# Designing a helical minibinder for a Tupanvirus NADAR protein

An arginine stood out at the binding site of the target, a NADAR domain-containing protein from Tupanvirus. It projected from a helix and met both helices of the starting design, a minibinder of 63 residues. Every structure and binding effect described here was computed, not measured.

Target sequence: MKMGYHYKSRAKLGDAVERKPPIQEKETPKKTNIHDINSIIFYDAYRPYYEFTNFYQRAPIRINNIIFKTPEHYYQWQKFDDIVARQRIIDAPTARIASDVAEKHKHLVIPNFDKENAMLRALRAKFSQYQDLGNLLLSTGNRQLIEHNMYDDYWSDGGDGSGLNIFGKTLMKVRSELNDGTLTYTRPFVG

Starting binder sequence: MLLFFDFDIDNFTEEDYDELMAAYEKEYEEIIESGEFTQEELDYFIAYNDRIFDMLRYHLRNR

Predicted complex (target, then binder):
Amino acid sequence: MKMGYHYKSRAKLGDAVERKPPIQEKETPKKTNIHDINSIIFYDAYRPYYEFTNFYQRAPIRINNIIFKTPEHYYQWQKFDDIVARQRIIDAPTARIASDVAEKHKHLVIPNFDKENAMLRALRAKFSQYQDLGNLLLSTGNRQLIEHNMYDDYWSDGGDGSGLNIFGKTLMKVRSELNDGTLTYTRPFVG
Amino acid sequence: MLLFFDFDIDNFTEEDYDELMAAYEKEYEEIIESGEFTQEELDYFIAYNDRIFDMLRYHLRNR
């Protein structure tokens, strides 16, 4: 197995995930599947549009001469004025670790942090700095973009369509800005 | 490795989470240093672990 633990890991994880989904609602049946057939649902690496996620590893961005390994690093970095927290986020090797560093420093988040605008700034940078990704985003036309994650009902759809999908809405705003020309491509990594 | 640990999700602690995250980081570094994995395989590794940590964090918040 090329990833050493993939076979065993999948078996054990599958048991944990499949046997223990989120607690089932008991009081009223909720019909929350609001996704229409023209929606693009994205999250998983083996499916189309994984490139839209903040955890996609092949989209480092440059902001004021700082290179962030992923847009997630930059999103999390914006939460802090504290220099040590910021440097620990920059140094994180993956987006997941950057998010975890930010969570452990959550008592240091700046007052009134505007998380929607911070995400918008990160996604503007990503889709303006990589023309291939911007073109991919534009190719989705006017379709609804839905981040599918059962463990996140603010940024994502909550797995069942009950979530706010703010990440998908932010993507659709960036798509609109590319389409009408208010956001234009840059080339900060031209070599 | 994350999935070599046998854990009881109902008794899972923040310390357990930190141990798994450290194991994840170590394995990621080994994968990158080896140079033997395709970008697709790296994407799978990252996405797979992201799902696990999303689940674990959700469980810790909702105990």

That arginine, target Arg96, formed salt bridges with binder Asp50 and Asp54 and lay against binder Met21, Tyr24 and Phe53. Each new design was made by mutating the working design, meaning the best one so far.

Design 1. Binder Ile46, which rested against target Gln57 and Thr94 from the second helix, was mutated to Leu. The mutation was expected to strengthen the complex, and it entered the working design. Leu46 met the same target residues, so the contacts alone did not explain the gain. Leucine branches farther from the backbone than isoleucine and generally suits a helix better, which may have improved the fit.

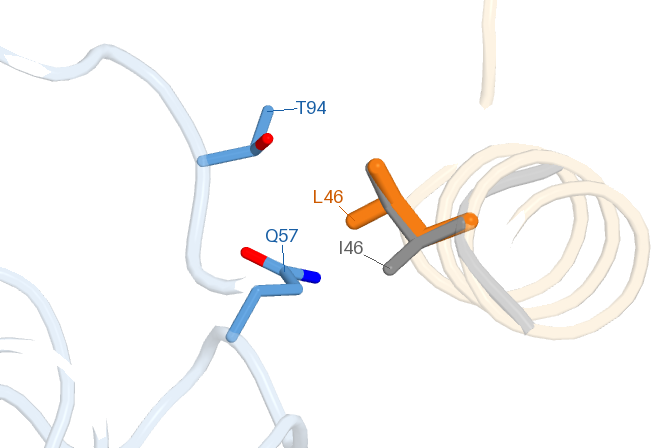
Binder Ile46 to Leu, with the old side chain in gray, the new one in orange, and target Gln57 and Thr94 in blue. These views use one predicted model apiece and draw its polar contacts as dashes; a bond that most other predictions lack is treated as absent in the text.

Design 2. The binder mutations were Leu3 to Ile and Phe5 to Trp in the N-terminal loop, and Glu41 to Met in the second helix. Leu3 and Phe5 had hydrogen-bonded backbone to backbone with target His6 and Tyr5, respectively. Phe5 had also leaned on target Tyr5 and Tyr7, and Glu41 on target Val17. The variant was predicted to preserve affinity and was not adopted. Ile3 now met target Tyr7, Trp5 stayed on target Tyr5, and Met41 reached target Leu13. The backbone bonds disappeared, as did a salt bridge from binder Arg51 to target Asp44, suggesting that these were dispensable or offset by the new packing.

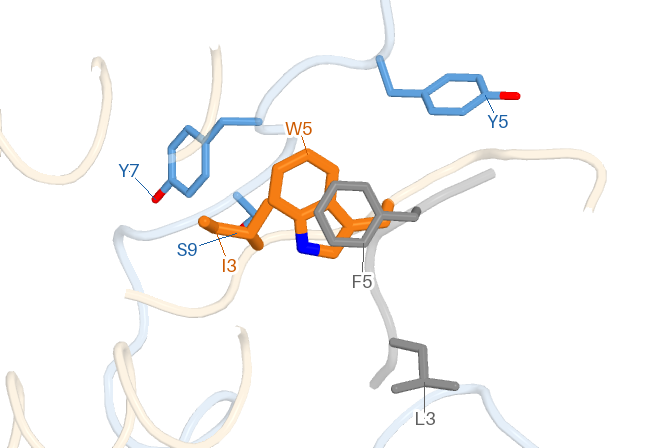
Binder Leu3 to Ile and Phe5 to Trp, with target Tyr5, Tyr7 and Ser9.

Design 3. Binder Glu27, a first-helix residue lying against target Arg10, was mutated to Thr. The complex was predicted to hold about as tightly as that of the working design, which was retained. The binder moved on the target, and Thr27 found no lasting partner. The original contact probably contributed little, despite the opposite charges.

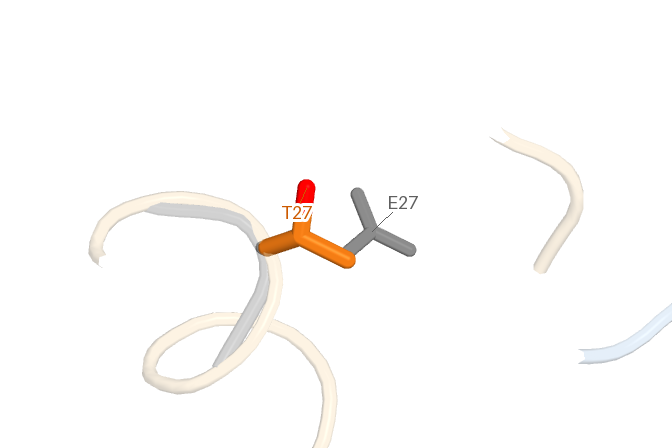
Binder Glu27 to Thr, with no target residue near enough to be shown.

Design 4. Binder Tyr24 to Arg and Glu27 to Gln, in the first helix, were combined with Asp50 to Ile in the second. Tyr24 had hydrogen-bonded to target Thr94 and lain across target Arg96 and Ile97, while Glu27 touched target Arg10. Asp50 had met target Phe55 and held target Arg96 by a salt bridge and a backbone hydrogen bond. The mutations were expected to weaken the complex greatly and were discarded. In the repositioned binder, neither Arg24 nor Gln27 engaged the target steadily, and Ile50 kept only target Phe55. Removing an acid and an aromatic ring beside target Arg96, while adding a positive charge nearby, was the likely cause, although no mutation was isolated.

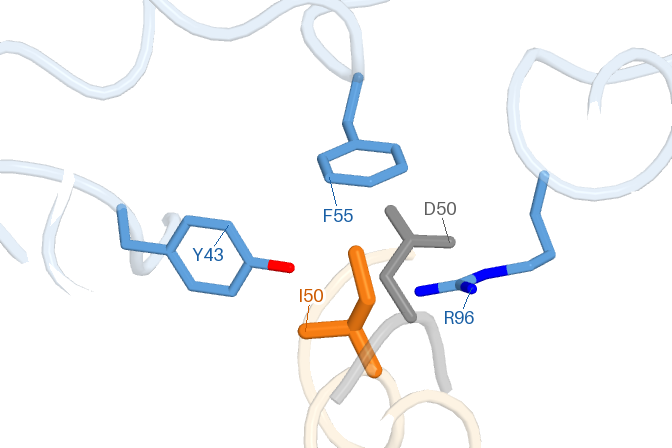
Binder Asp50 to Ile, with target Tyr43, Phe55 and Arg96.

Design 5. The binder received Leu3 to Trp in the loop, with Glu40 to Trp and Phe53 to Ile in the second helix. Leu3 had made its backbone bond to target His6, Glu40 had no regular partner, and Phe53 had flanked target Arg96. The variant was predicted to lower affinity sharply and was set aside. The binder settled differently, with Trp3 against target Leu13 and Pro22, Trp40 unengaged, and Ile53 still beside target Arg96. Binder Gln39 lost its hydrogen bond to target Gln57, and binder Asp43 left target Tyr50. An aromatic face may suit arginine better than a branched aliphatic group does, but either bulky tryptophan could also have been responsible.

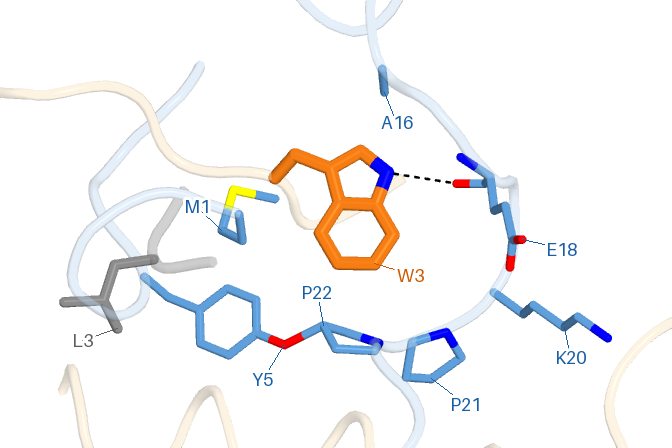
Binder Leu3 to Trp, with target residues including Tyr5, Pro21 and Pro22.

Design 6. Binder Glu25 to Tyr and Ile31 to Val, in the first helix, accompanied Arg51 to Phe in the second. Glu25 had rested on target Pro93 and Ile97, and Ile31 on target Arg10. Arg51 had formed a salt bridge with target Asp44 and a hydrogen bond to the backbone of target His148. The modelled complex bound less tightly than that of the working design, and the mutations were dropped. Tyr25 and Val31 kept the old neighbours, the latter adding target Leu13, whereas Phe51 turned to target Ile23, Gln24 and Tyr151. Binder Gln39 and Asp43 lost their hydrogen bonds to target Gln57. The combined polar losses may have mattered, since design 2 had shed the salt bridge without evident cost.

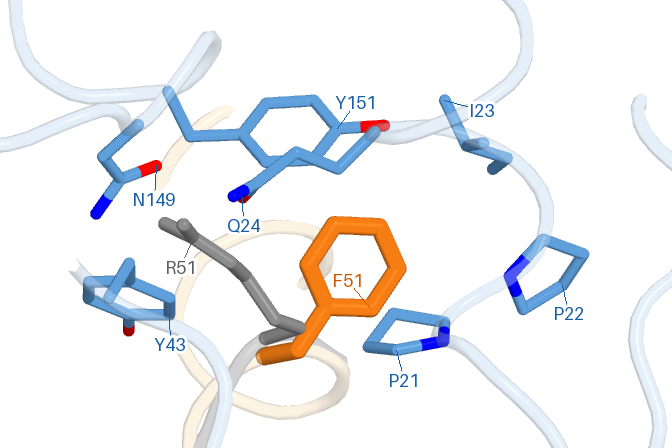
Binder Arg51 to Phe, with target residues including Ile23, Gln24, Tyr43 and Tyr151.

Design 7. Binder Ser34, which only grazed target Arg10 from late in the first helix, was mutated to Glu. This was expected to leave the strength of the complex essentially unchanged, and Ser34 stayed. The binder's placement altered, and Glu34 made no persistent contact. As at position 27, an acid near target Arg10 seemed to offer little.

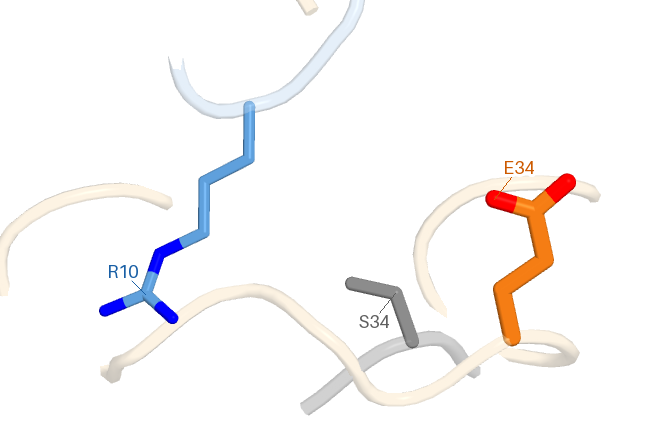
Binder Ser34 to Glu, with target Arg10.

Design 8. Binder Glu27, the first-helix neighbour of target Arg10, was mutated to Leu. The variant was computed to be affinity-preserving and was not carried forward. The binder moved, and Leu27, like threonine before it, had no stable hold on the target. Acidic, polar and hydrophobic side chains had now fared alike, suggesting a peripheral position.

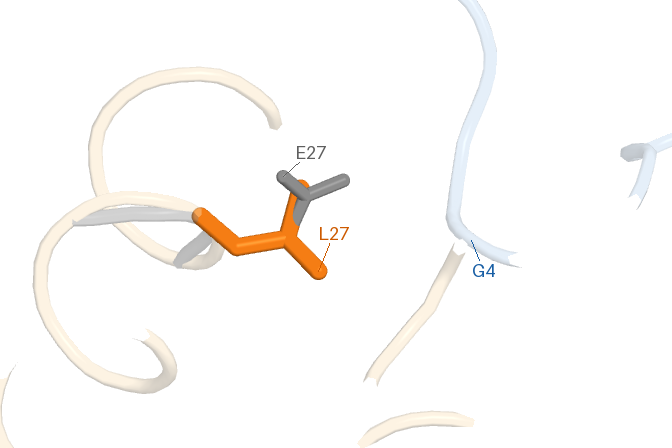
Binder Glu27 to Leu, with target Gly4.

Design 9. The binder mutations were Phe7 to Ala in the loop, and Tyr28 to His and Ser34 to Val in the first helix. Phe7 had lain against target Tyr5, Tyr28 had covered target Pro93 and Thr94, and Ser34 had brushed target Arg10. The complex was predicted to be far less tight than that of the working design, which remained in place. Ala7 and Val34 lacked steady partners, His28 kept the tyrosine's neighbours, and the hydrogen bonds from binder Gln39 and Asp43 to target Gln57 vanished. Reduced aromatic surface at position 7 or 28 was a plausible cause, but the effects could not be separated.

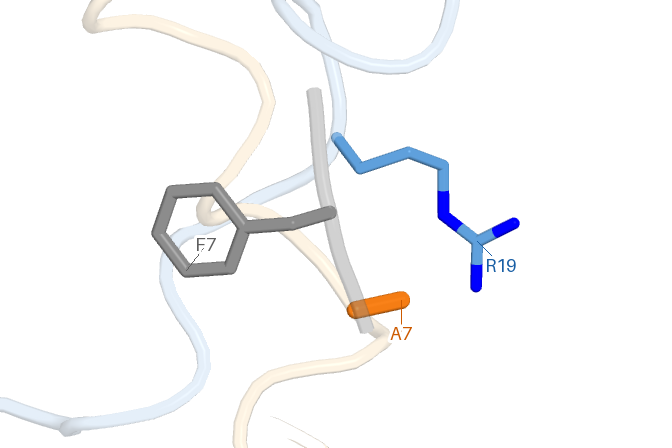
Binder Phe7 to Ala, with target Arg19.

Design 10. Binder Tyr17 to His, in the first helix, was joined by Glu40 to Asp and Ala47 to Ser in the second. Tyr17 had hydrogen-bonded to target Asp100, Glu40 had been unengaged, and Ala47 had sat against target Ala45 and Tyr50. The mutations were expected to strengthen the complex, and all three entered the working design. With the binder reseated, His17 only skimmed target Asp100 and Lys104, while Asp40 formed a salt bridge with target Arg58. Ser47 kept the alanine's packing and added a hydrogen bond to the backbone of target Ala45. Binder Gln39 also gained a backbone hydrogen bond with target Arg58. These polar links plausibly helped, though no single mutation could be credited.

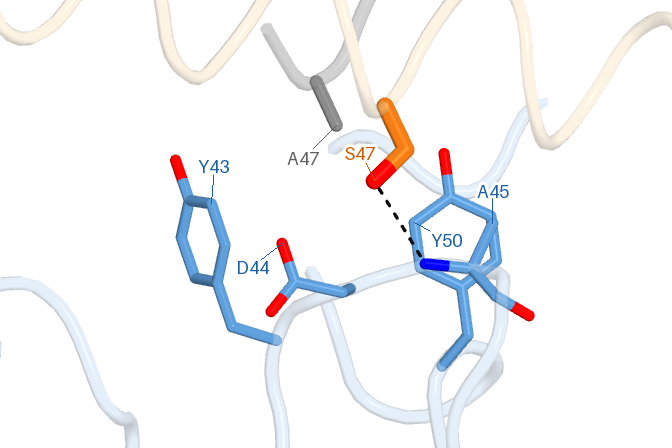
Binder Ala47 to Ser, with target Tyr43, Asp44, Ala45 and Tyr50.

Design 11. Binder Ser47, nestled against target Ala45 and Tyr50 and bonded to the former's backbone, was mutated to Glu. The variant was predicted to be affinity-lowering, so serine was kept. Glu47 preserved the hydrogen bond but pressed its carboxylate close to target Asp44. The binder was displaced, its Gln39 losing the backbone bond with target Arg58 and its Leu42 leaving target Gln57. Repulsion between the acids was the likely reason.

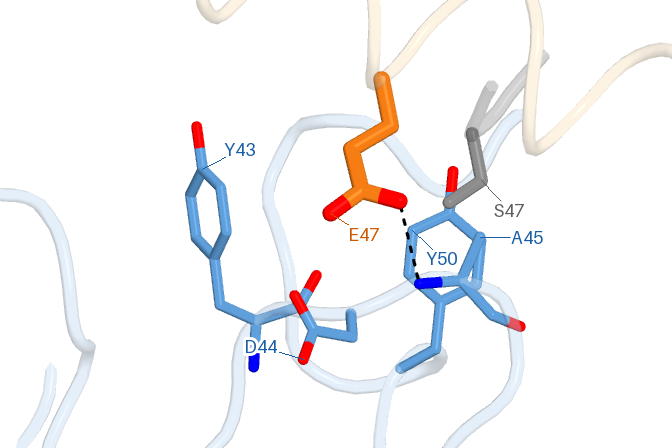
Binder Ser47 to Glu, with target Tyr43, Asp44, Ala45 and Tyr50.

Design 12. Binder Phe4, a loop residue in faint contact with target Gly4, was mutated to Lys. The modelled complex was about as tight as that of the working design, and the mutation was not kept. Lys4 merely brushed target His6, and as the binder moved, its Tyr48 reached target Pro21. Neither side chain at position 4 appeared to contribute much.

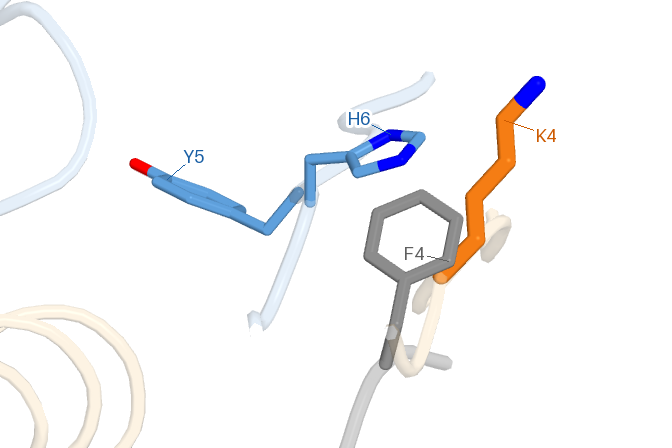
Binder Phe4 to Lys, with target Tyr5 and His6.

Design 13. Binder Phe4 to Lys was combined with Phe12 to Val in the loop and Tyr48 to Glu in the second helix. Phe4 had grazed target Gly4, and the other two had no consistent partners. The mutations were expected to leave binding much as it was, and the working design stood. In an altered placement, Lys4 lightly touched target His6, Glu48 did the same with target Tyr46, and Val12 remained free. These aromatic rings were probably replaceable because they had engaged the target so little.

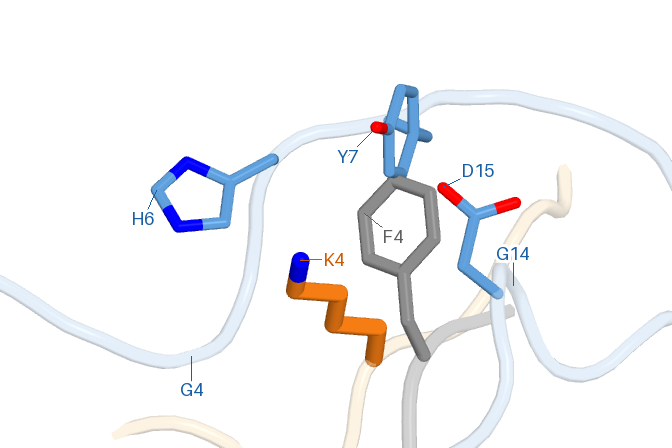
Binder Phe4 to Lys, with target Gly4, His6, Tyr7, Gly14 and Asp15.

Design 14. Binder Ser47, the second-helix partner of target Ala45 and Tyr50, was mutated to Arg. The variant was predicted to preserve affinity and was not adopted. The binder adjusted, and Arg47 stretched across target Tyr43, Asp44, Ala45, Tyr50 and Thr53, hydrogen-bonding to the backbone of Tyr43. Binder Arg51 exchanged its bond to target His148 for one to target Tyr43. Since so large a residue was tolerated, glutamate's difficulty here had probably been charge rather than size.

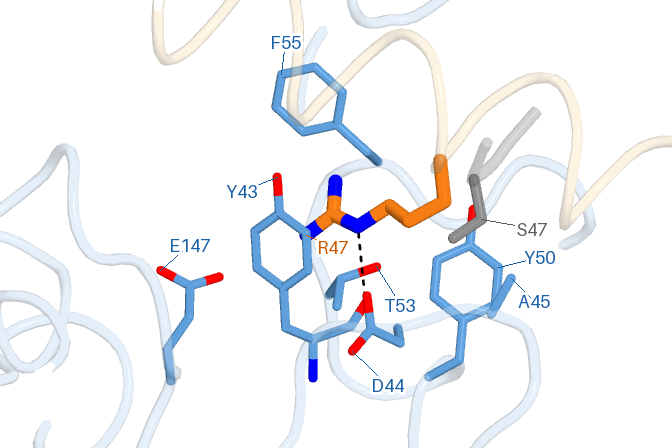
Binder Ser47 to Arg, with target residues including Tyr43, Asp44, Ala45, Tyr50 and Thr53.

Design 15. The binder received Leu2 to Lys in the loop, Glu14 to Gln in the first helix and Tyr44 to Ile in the second. Leu2 had no steady partner, Glu14 had formed a salt bridge with target Lys104 while lying near target Asp100, and Tyr44 had leaned on target Tyr46. The complex was computed to hold about as tightly as that of the working design, which was retained. Lys2 stayed free, while Gln14 and Ile44 just reached target Lys104 and Ala45, respectively. The binder moved, and its Arg57 left target Asp100 and Glu103 to hydrogen-bond with target Ser99. At position 14, lost attraction and relieved repulsion may have cancelled.

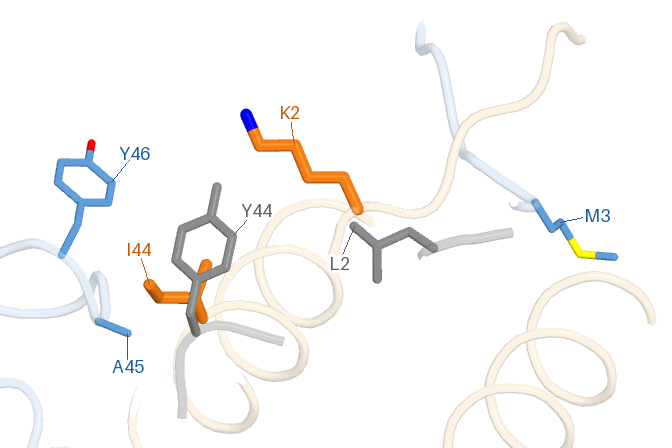
Binder Tyr44 to Ile and Leu2 to Lys, with target Met3, Ala45 and Tyr46.

Design 16. Binder Phe4, which skimmed target Gly4 from the loop, was mutated to Tyr. No clear change in the strength of the complex was expected, and Phe4 was kept. The binder repositioned, with Tyr4 against target His6 and Lys8. Fuller contact with the target's N-terminal segment apparently added little at this position.

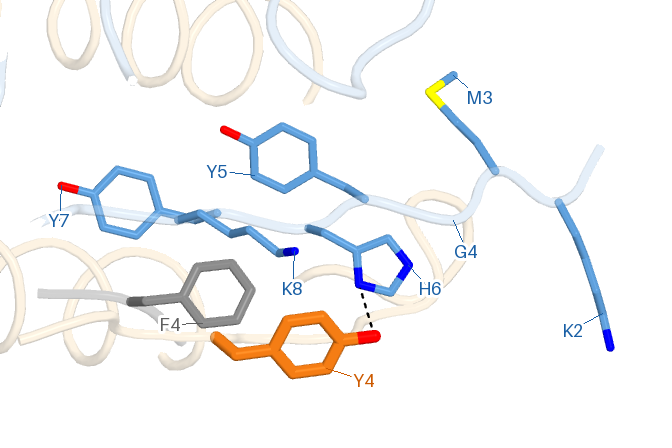
Binder Phe4 to Tyr, with target residues including Gly4, His6 and Lys8.

The best design overall was design 10, which carried Tyr17 to His, Glu40 to Asp, Ile46 to Leu and Ala47 to Ser. It was predicted to bind better than the starting design, and its interface was modelled with confidence.

Final binder sequence: MLLFFDFDIDNFTEEDHDELMAAYEKEYEEIIESGEFTQDELDYFLSYNDRIFDMLRYHLRNR

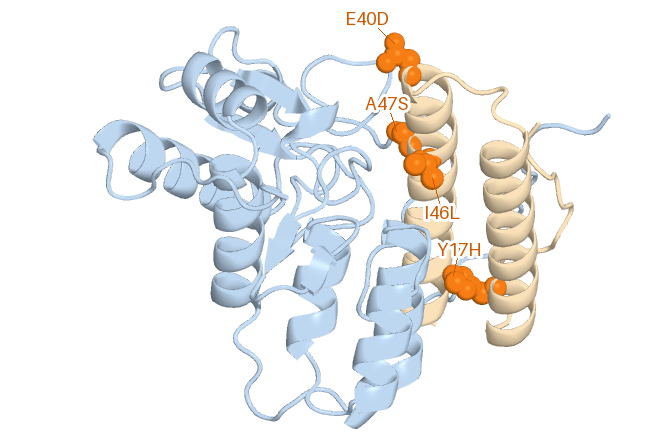
The final complex, with the target in pale blue, the binder in pale orange and the mutated side chains as orange spheres.

The predictions favored a binder that surrounded target Arg96 with acids at positions 50 and 54, aromatic rings at 24 and 53, and methionine at 21. Binder Tyr28 covered target Pro93 and Thr94, binder Phe7 met target Tyr5, and binder Arg51 linked target Asp44 and His148. The case for these residues rested on contacts and, for some, on combined mutations. Leucine at binder position 46 was the only isolated improvement. Around it, the favored design addressed target Gln57 and Arg58 through its polar Gln39, Asp40 and Asp43, and position 47 accepted serine or arginine.

The predictions disfavored an acid at binder position 47, beside target Asp44, and combinations that stripped aromatic or charged partners from the main interface. They were largely indifferent to the side chains tried at binder positions 4, 27 and 34 when each was changed alone.